# Mutating a minibinder against lumazine-binding protein

The target was a bacterial lumazine-binding protein.

Target sequence: MSANQNINTVQDYEDVLAAMEGYVQGLKTGNVEQLKKTFHQDAVMYGHLGDDLSQGSIDNLYTYVEKFGAAPNIKTNLTVLHKTPTTAIVRIEMEHDAADEDFTDYHSLIKINGEWKVVAKLFHLYTK

Starting binder sequence: GLEELFDEEDMEDPDEVEREVEAAMERGVSFMDALHDYLERKAPRFVERQLERGRISGSPEEQEAARAAYLPQQMRYYFRLLRARRQERRQ

Co-folded model of the target and the binder:
Amino acid sequence: MSANQNINTVQDYEDVLAAMEGYVQGLKTGNVEQLKKTFHQDAVMYGHLGDDLSQGSIDNLYTYVEKFGAAPNIKTNLTVLHKTPTTAIVRIEMEHDAADEDFTDYHSLIKINGEWKVVAKLFHLYTK
Amino acid sequence: GLEELFDEEDMEDPDEVEREVEAAMERGVSFMDALHDYLERKAPRFVERQLERGRISGSPEEQEAARAAYLPQQMRYYFRLLRARRQERRQ
């Protein structure tokens, strides 16, 4: 199998979105193990949580979810901003996360062994 | 649900929360961990209050459910409150 196809297919777009729906479902149910399936083990995340910069390992997301729990009322909108056969950038608009906060996420994905994995998460926290 | 059981005496003193969180951060603990650790230390007293008031039985399942409701709710409230206070001090 080769993850490095020369064209973007409809199925590839659907596979990228399915990976990001897995992320959304993991947030909704507070399921860290589902989140770990979406993110590469070496993935990183950056964003401001007010005055603090959240930075470094994607483990910060898992810790956040462990501390705040599930987001049963989360609402999302997913947009593939751009993709190639092996890379993708997805924007997620997010309302009512586990801390009852709103975010815009940018996710960078790479295809590894036929599976799309997030390797970097950038986020913006909106003030209420 | 258990959210309906929270009243004024179930809330922690925000000035104490702020002081304890800031002291932990000076020792190198992250803001989120400092807040969670403080609230986790307070959760047993919340559970005791629910038992004393007859809002829950003494069963292990109900006690854990009360703790599980307390921590995320208090985290959400003080996470927002303390960020707002820190932002005000920087202005």

All structures were predicted by computer, and every outcome was calculated from the modelled interface rather than measured.

Variant 1. R83F replaced an arginine in the binder's third helix that formed a salt bridge with target E101. The predicted effect on binding was unfavorable, and the starting design remained the incumbent. The variant could not be placed reliably on the target. Phenylalanine has no charge to offer a carboxylate, so loss of the ion pair was a likely cause.

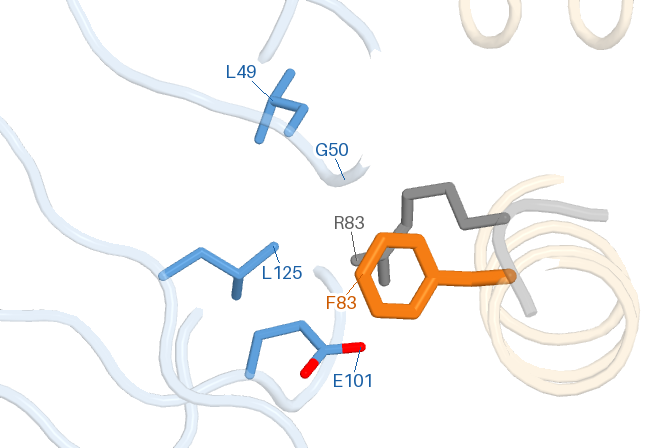
R83F beside target L49, G50, E101 and L125, with the old side chain in gray, the new one in orange and target residues in blue. Only one of the repeated predictions is pictured each time, with dashes for its possible hydrogen bonds; some don't hold up in repeat predictions, and the text doesn't count them.

Variant 2. R76P changed a helix 3 arginine that lay against target F68 and A99 and hydrogen bonded to the backbone of target A98. Predicted binding strength was lower than for the incumbent, and the mutation was dropped. No dependable bound arrangement emerged. Proline lacks the reach and charge of arginine, and with no backbone NH it may also have disturbed the helix.

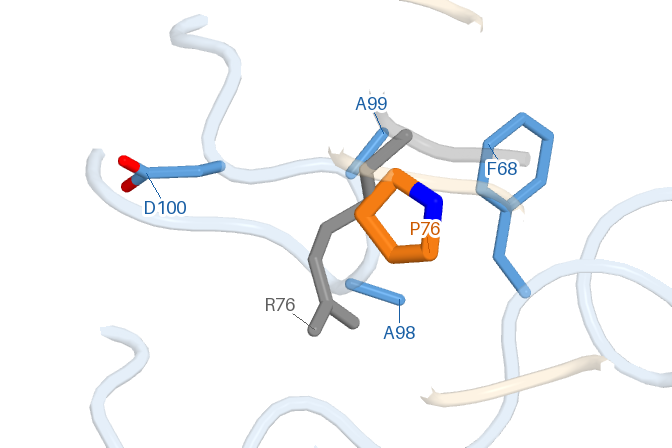
R76P with target F68, A98, A99 and D100.

Variant 3. M75Q altered a methionine in binder helix 3 that rested on target K67 and F68. Under this mutation, modelled binding was worse, so M75 stayed. The position of the binder on the target became uncertain. Glutamine is about as long as methionine, which suggested that the trouble lay in setting a polar amide against an aromatic ring and the hydrocarbon stem of a lysine.

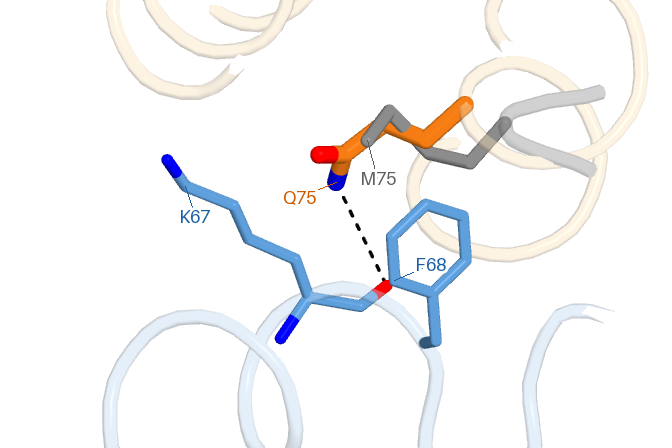
M75Q with target K67 and F68.

Variant 4. The binder was altered by R76Y, at the arginine that touched target F68 and A99 and bonded to the A98 backbone. Its predicted grip loosened, and the incumbent stood. The modelled complex was too uncertain to show what the tyrosine touched. Tyrosine fits a helix more easily than proline does, so this result pointed toward the side chain itself, perhaps the flexibility of arginine or its positive charge near target D100 and E101.

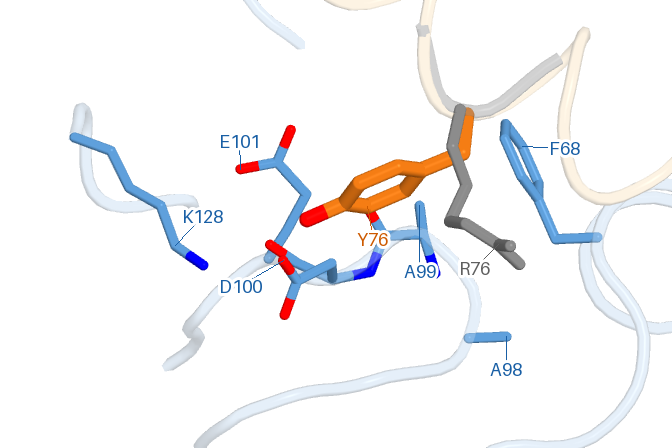
R76Y, overlaid on the incumbent's pose, with target F68, A98, A99, D100, E101 and K128.

Variant 5. M32H replaced a methionine in binder helix 2 that nestled among target Y64, K67 and F68. The computed effect was unfavorable, and the methionine was kept. There was no trustworthy pose to inspect. A flexible, nonpolar side chain can mold itself to two aromatic rings, and the stiffer, more polar histidine probably did this less well.

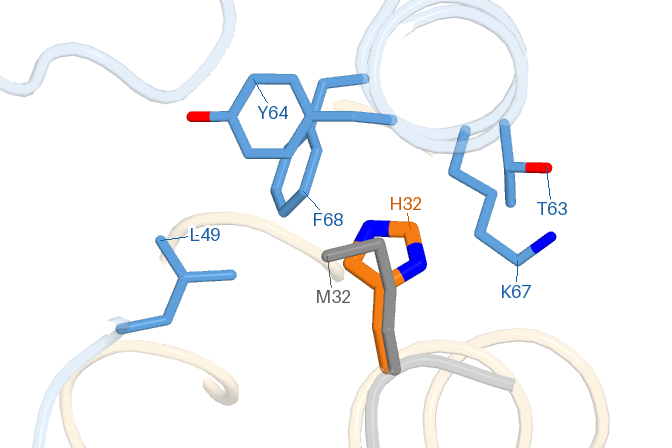
M32H, overlaid on the incumbent's pose, with target L49, T63, Y64, K67 and F68.

Variant 6. R76W put the largest aromatic side chain in place of the binder arginine that met target F68, A99 and the backbone of A98. Binding strength was predicted to fall below that of the incumbent, which was retained. The variant found no well-defined position on the target. As with tyrosine, extra ring surface seemed a poor substitute for a slender, charged side chain.

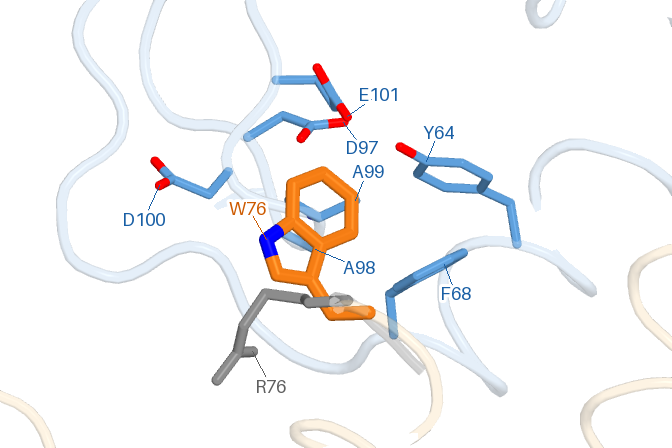
R76W, overlaid on the incumbent's pose, with target Y64, F68, D97, A98, A99, D100 and E101.

Variant 7. M75D introduced an acid where the binder's helix 3 methionine leaned on target K67 and F68. Under M75D, predicted binding was worse, and the mutation was discarded. Aspartate could in principle have paired with the lysine, but no reliable complex supported that. Taken with M75Q, the result suggested that this position needed nonpolar contact more than a polar partner for K67.

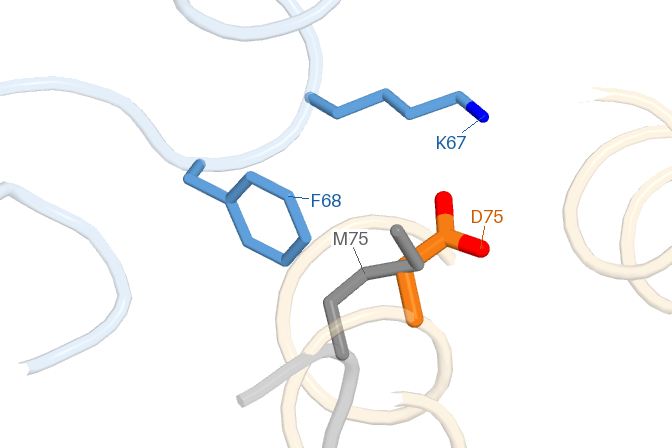
M75D with target K67 and F68.

Variant 8. R80Y altered the binder at a helix 3 arginine with mixed surroundings: a hydrogen bond to the backbone of target D100, a salt bridge with target E101, and the like charge of target K128 nearby. The modelled grip loosened, so R80 stayed. The tyrosine's contacts could not be assigned with confidence. Any relief from repulsion by K128 was apparently outweighed by the loss of the two attractive interactions.

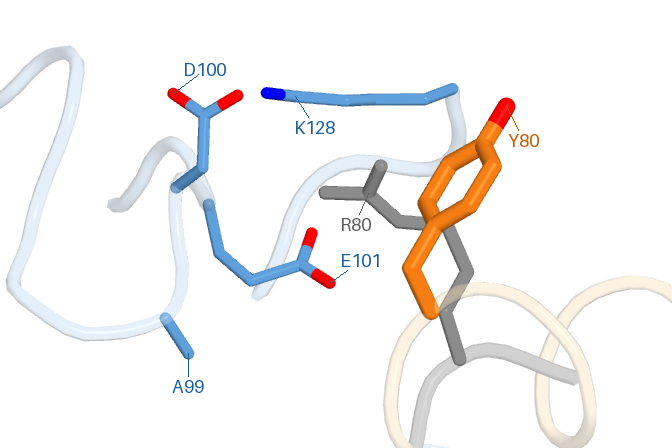
R80Y with target A99, D100, E101 and K128.

Variant 9. D33R reversed the charge of a binder aspartate in helix 2 that formed a salt bridge with target K67. The prediction was unfavorable, and the starting design remained the incumbent. No convincing bound pose was obtained. The simplest reading was that an attractive pair had been exchanged for two neighboring positive charges.

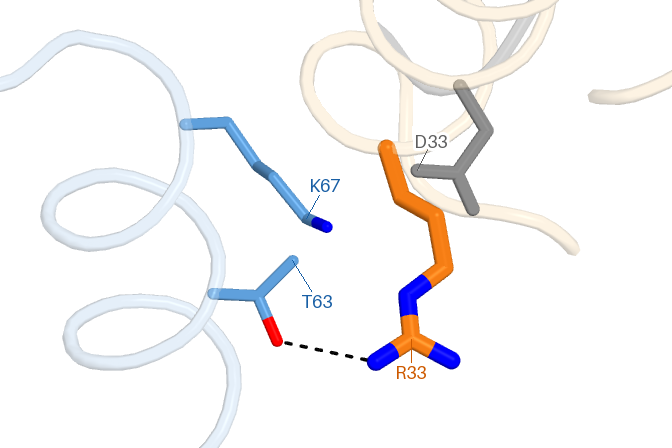
D33R with target T63 and K67.

Variant 10. H36Y enlarged a ring in binder helix 2 that lay against target K67. Predicted binding strength was higher than for the incumbent, and H36Y was carried forward. Y36 still rested on K67, where its broader ring may have covered the lysine's hydrocarbon stem better. New contacts also appeared in helix 3: binder R80 formed a salt bridge with target D100 and touched target K128, and binder R83 settled against target L125. Some of the gain may therefore have come from a small shift in how the whole binder sat.

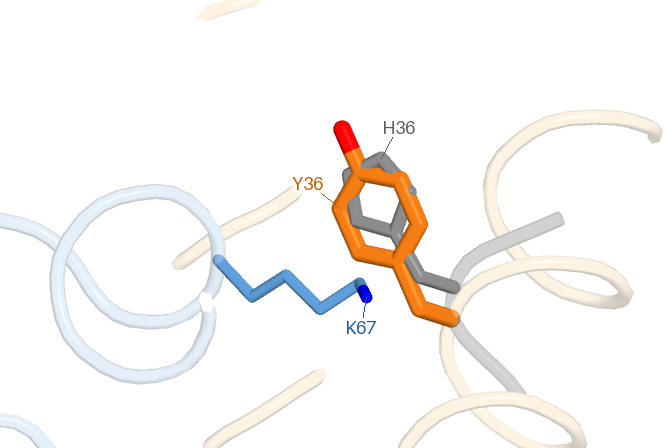
H36Y with target K67.

Variant 11. D33L, made on the H36Y design, replaced the binder aspartate paired with target K67 by a nonpolar residue of similar shape. Under this mutation, computed binding was far worse, and D33 was kept. The binder no longer had a credible placement. Because leucine brings no positive charge, repulsion could not explain both results at this position, and the missing salt bridge was the likelier common cause.

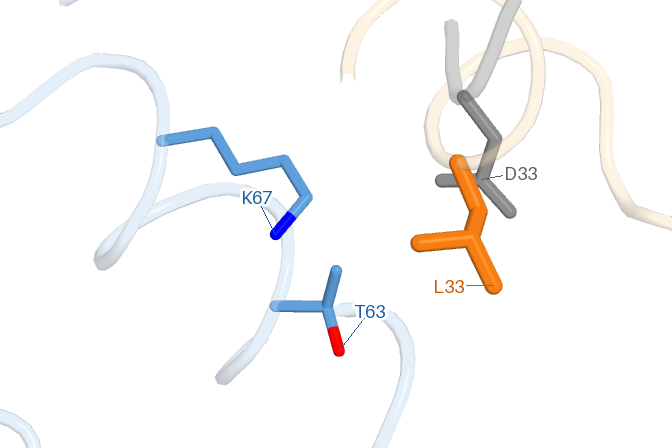
D33L with target T63 and K67.

Variant 12. The binder was altered by F79W, at a helix 3 phenylalanine that contacted target F68 and A99 in the incumbent. Its predicted grip tightened greatly, and H36Y/F79W became the incumbent. W79 spanned target L49, F68, A99 and E101 and hydrogen bonded to E101. Elsewhere, binder R83 gained a hydrogen bond to the backbone of target Y126, while binder R90 lost its packing against target D51. The indole probably suited this mixed patch because it offered both a wide nonpolar face and an NH donor for the glutamate.

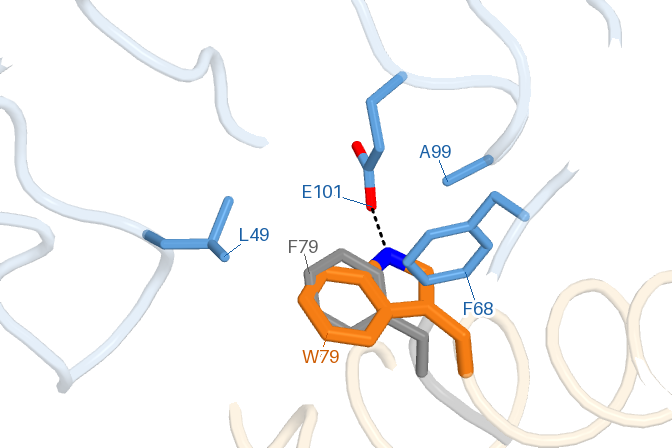
F79W with target L49, F68, A99 and E101.

Variant 13. F31M changed a residue in binder helix 2 that hydrogen bonded to target D52 through its own backbone. The predicted effect was favorable, and F31M/H36Y/F79W took over as the incumbent. M31 made the same backbone bond, and the new contacts lay in helix 3, where binder R76 closed on target D100 and binder R80 on target E101. The local contacts did not explain the gain, although a more pliable side chain might have let the helices settle differently.

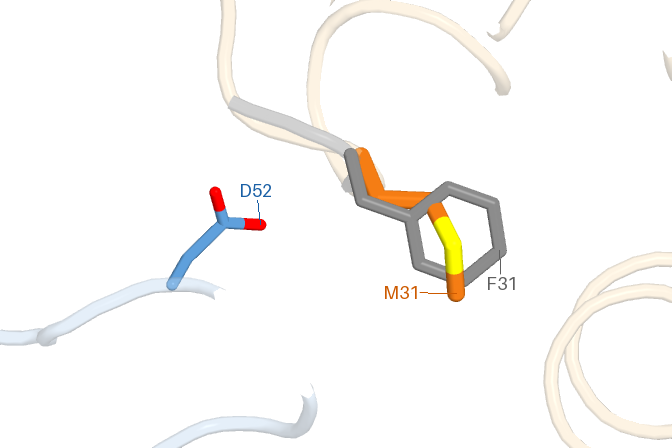
F31M with target D52.

Variant 14. S30K lengthened a serine in the binder loop just before helix 2, where it touched target D52. Computed binding strength was about level with the incumbent, and the mutation was not adopted. K30 kept the contact with D52 and added a hydrogen bond to the backbone of target L53, but formed no salt bridge. The new bond may only have repaid the cost of ordering a long side chain and removing its water.

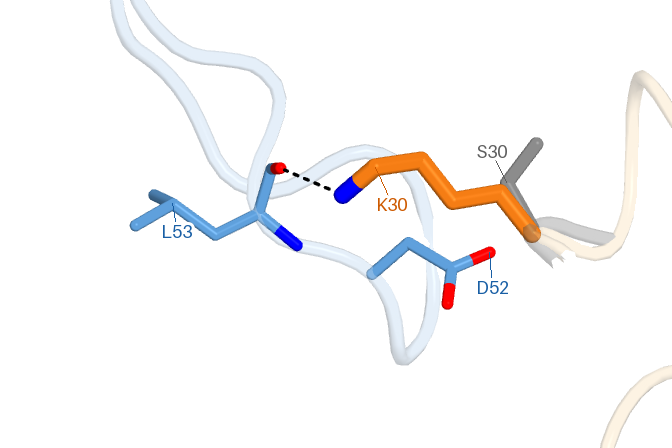
S30K with target D52 and L53.

Variant 15. W79F restored the original binder residue in place of the tryptophan that covered target L49, F68, A99 and E101 and hydrogen bonded to E101. Under the reversion, predicted binding was far worse, so W79 stayed. F79 reached only L49 and F68. Binder R83 lost its bond to the target Y126 backbone, and binder R80 lost its packing against E101, though it gained a salt bridge with target D100. This mirrored variant 12 and supported the idea that tryptophan both made valuable contacts and helped position R83.

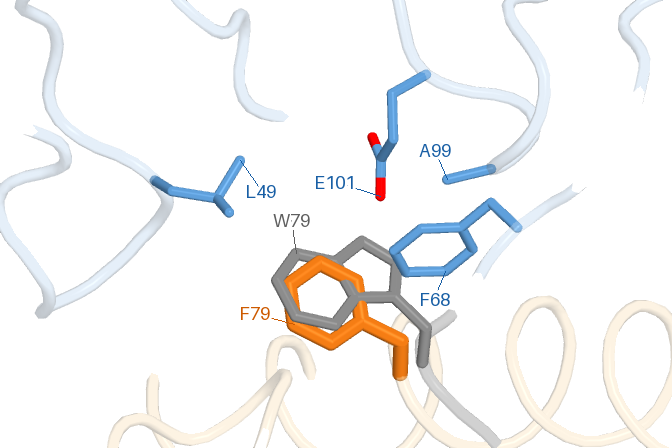
W79F with target L49, F68, A99 and E101.

Variant 16. The binder was altered by S30Q, which put a neutral amide at the loop serine next to target D52. Its modelled grip stayed much as it was, and S30 was retained. Like lysine, Q30 touched D52 and hydrogen bonded to the backbone of target L53. Charged and neutral side chains had thus added the same bond without clear benefit, which suggested that the bond was worth little at this site.

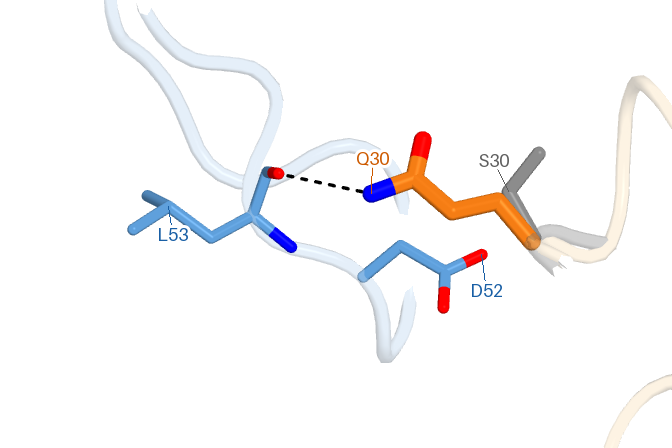
S30Q with target D52 and L53.

Variant 17. R83I replaced the helix 3 arginine that by now paired with target E101, lay against target L125 and bonded to the backbone of target Y126. The predicted effect was strongly unfavorable, and the incumbent stood. I83 only grazed target G50 and E101. Binder Q87 gained a hydrogen bond to target T127, but binder M75 and R80 lost their packing against target K67 and E101, respectively. Isoleucine, like phenylalanine earlier, presumably could not stand in for a long side chain with a charged, hydrogen-bonding tip.

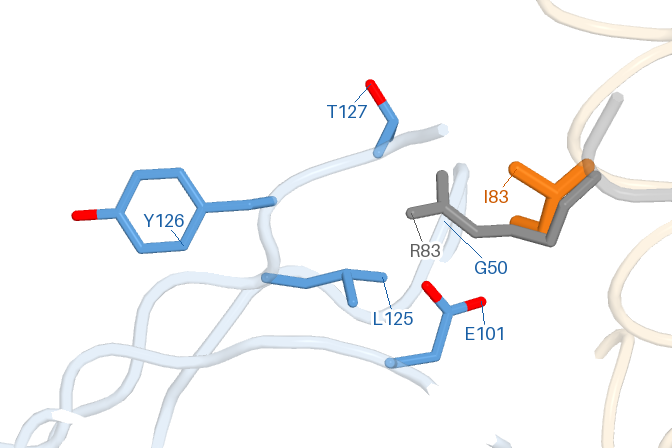
R83I with target G50, E101, L125, Y126 and T127.

Variant 18. R76F placed a phenyl ring at the binder arginine that rested on target A99 and D100 in the incumbent. Predicted binding strength was lower than for the incumbent, and the mutation was dropped. F76 kept both contacts, while binder R80 lost its packing against target E101. The early hydrogen bond to target A98 was already absent from the incumbent, so it could not account for this result. A preference for a flexible, positive side chain beside the target's acidic loop would fit all four substitutions at this position.

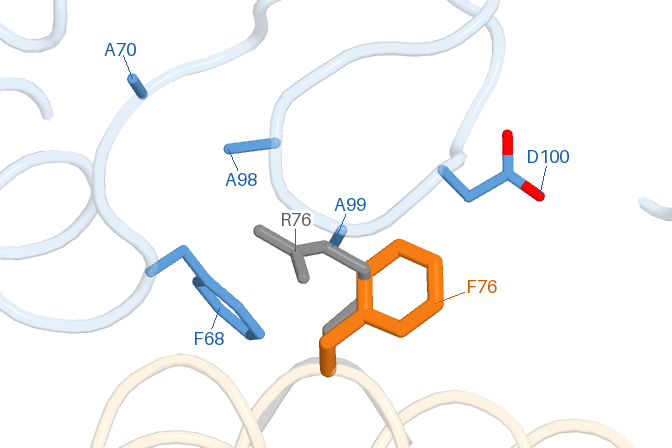
R76F with target F68, A70, A98, A99 and D100.

The best design overall was F31M/H36Y/F79W, from variant 13. It was predicted to bind far better than the starting design, and its interface was modelled with confidence.

Final binder sequence: GLEELFDEEDMEDPDEVEREVEAAMERGVSMMDALYDYLERKAPRFVERQLERGRISGSPEEQEAARAAYLPQQMRYYWRLLRARRQERRQ

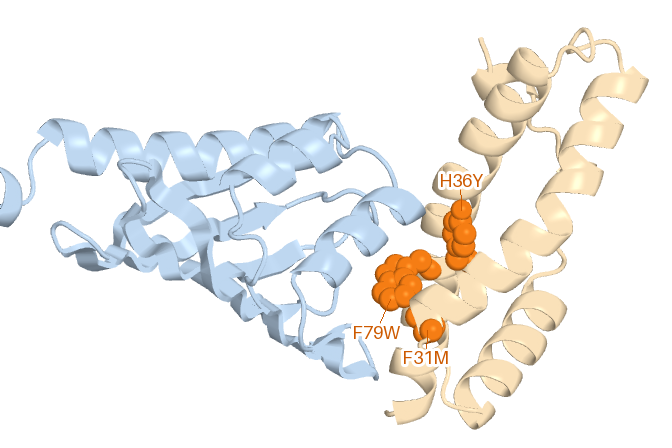
The final complex, with the target in pale blue, the binder in pale orange and the side chains changed by F31M/H36Y/F79W as orange spheres.

The predictions favored a binder that served two neighboring surfaces of the target. On the target helix bearing Y64, K67 and F68, they preferred flexible, nonpolar methionines at binder positions 32 and 75, an aspartate at 33 to pair with K67, and tyrosine over histidine at 36. Along the target loop from A98 to E101, they preferred arginines at binder positions 76, 80 and 83, with the last also reaching target L125 and Y126. Tryptophan at binder position 79 joined the two surfaces, covering target L49, F68 and A99 while hydrogen bonding to E101, and gave the largest predicted gain.

Near target D51 and D52, methionine was favored over phenylalanine at binder position 31 for no evident reason, and position 30 accepted serine, lysine or glutamine about equally. Binder R86 and R90 paired with target D51 in the final model but were never varied. The changes to avoid, by these predictions, were polar residues at binder positions 32 and 75, removal of the acid at 33, a return to phenylalanine at 79, proline at 76, and aromatic or nonpolar replacements for the arginines facing the acidic loop.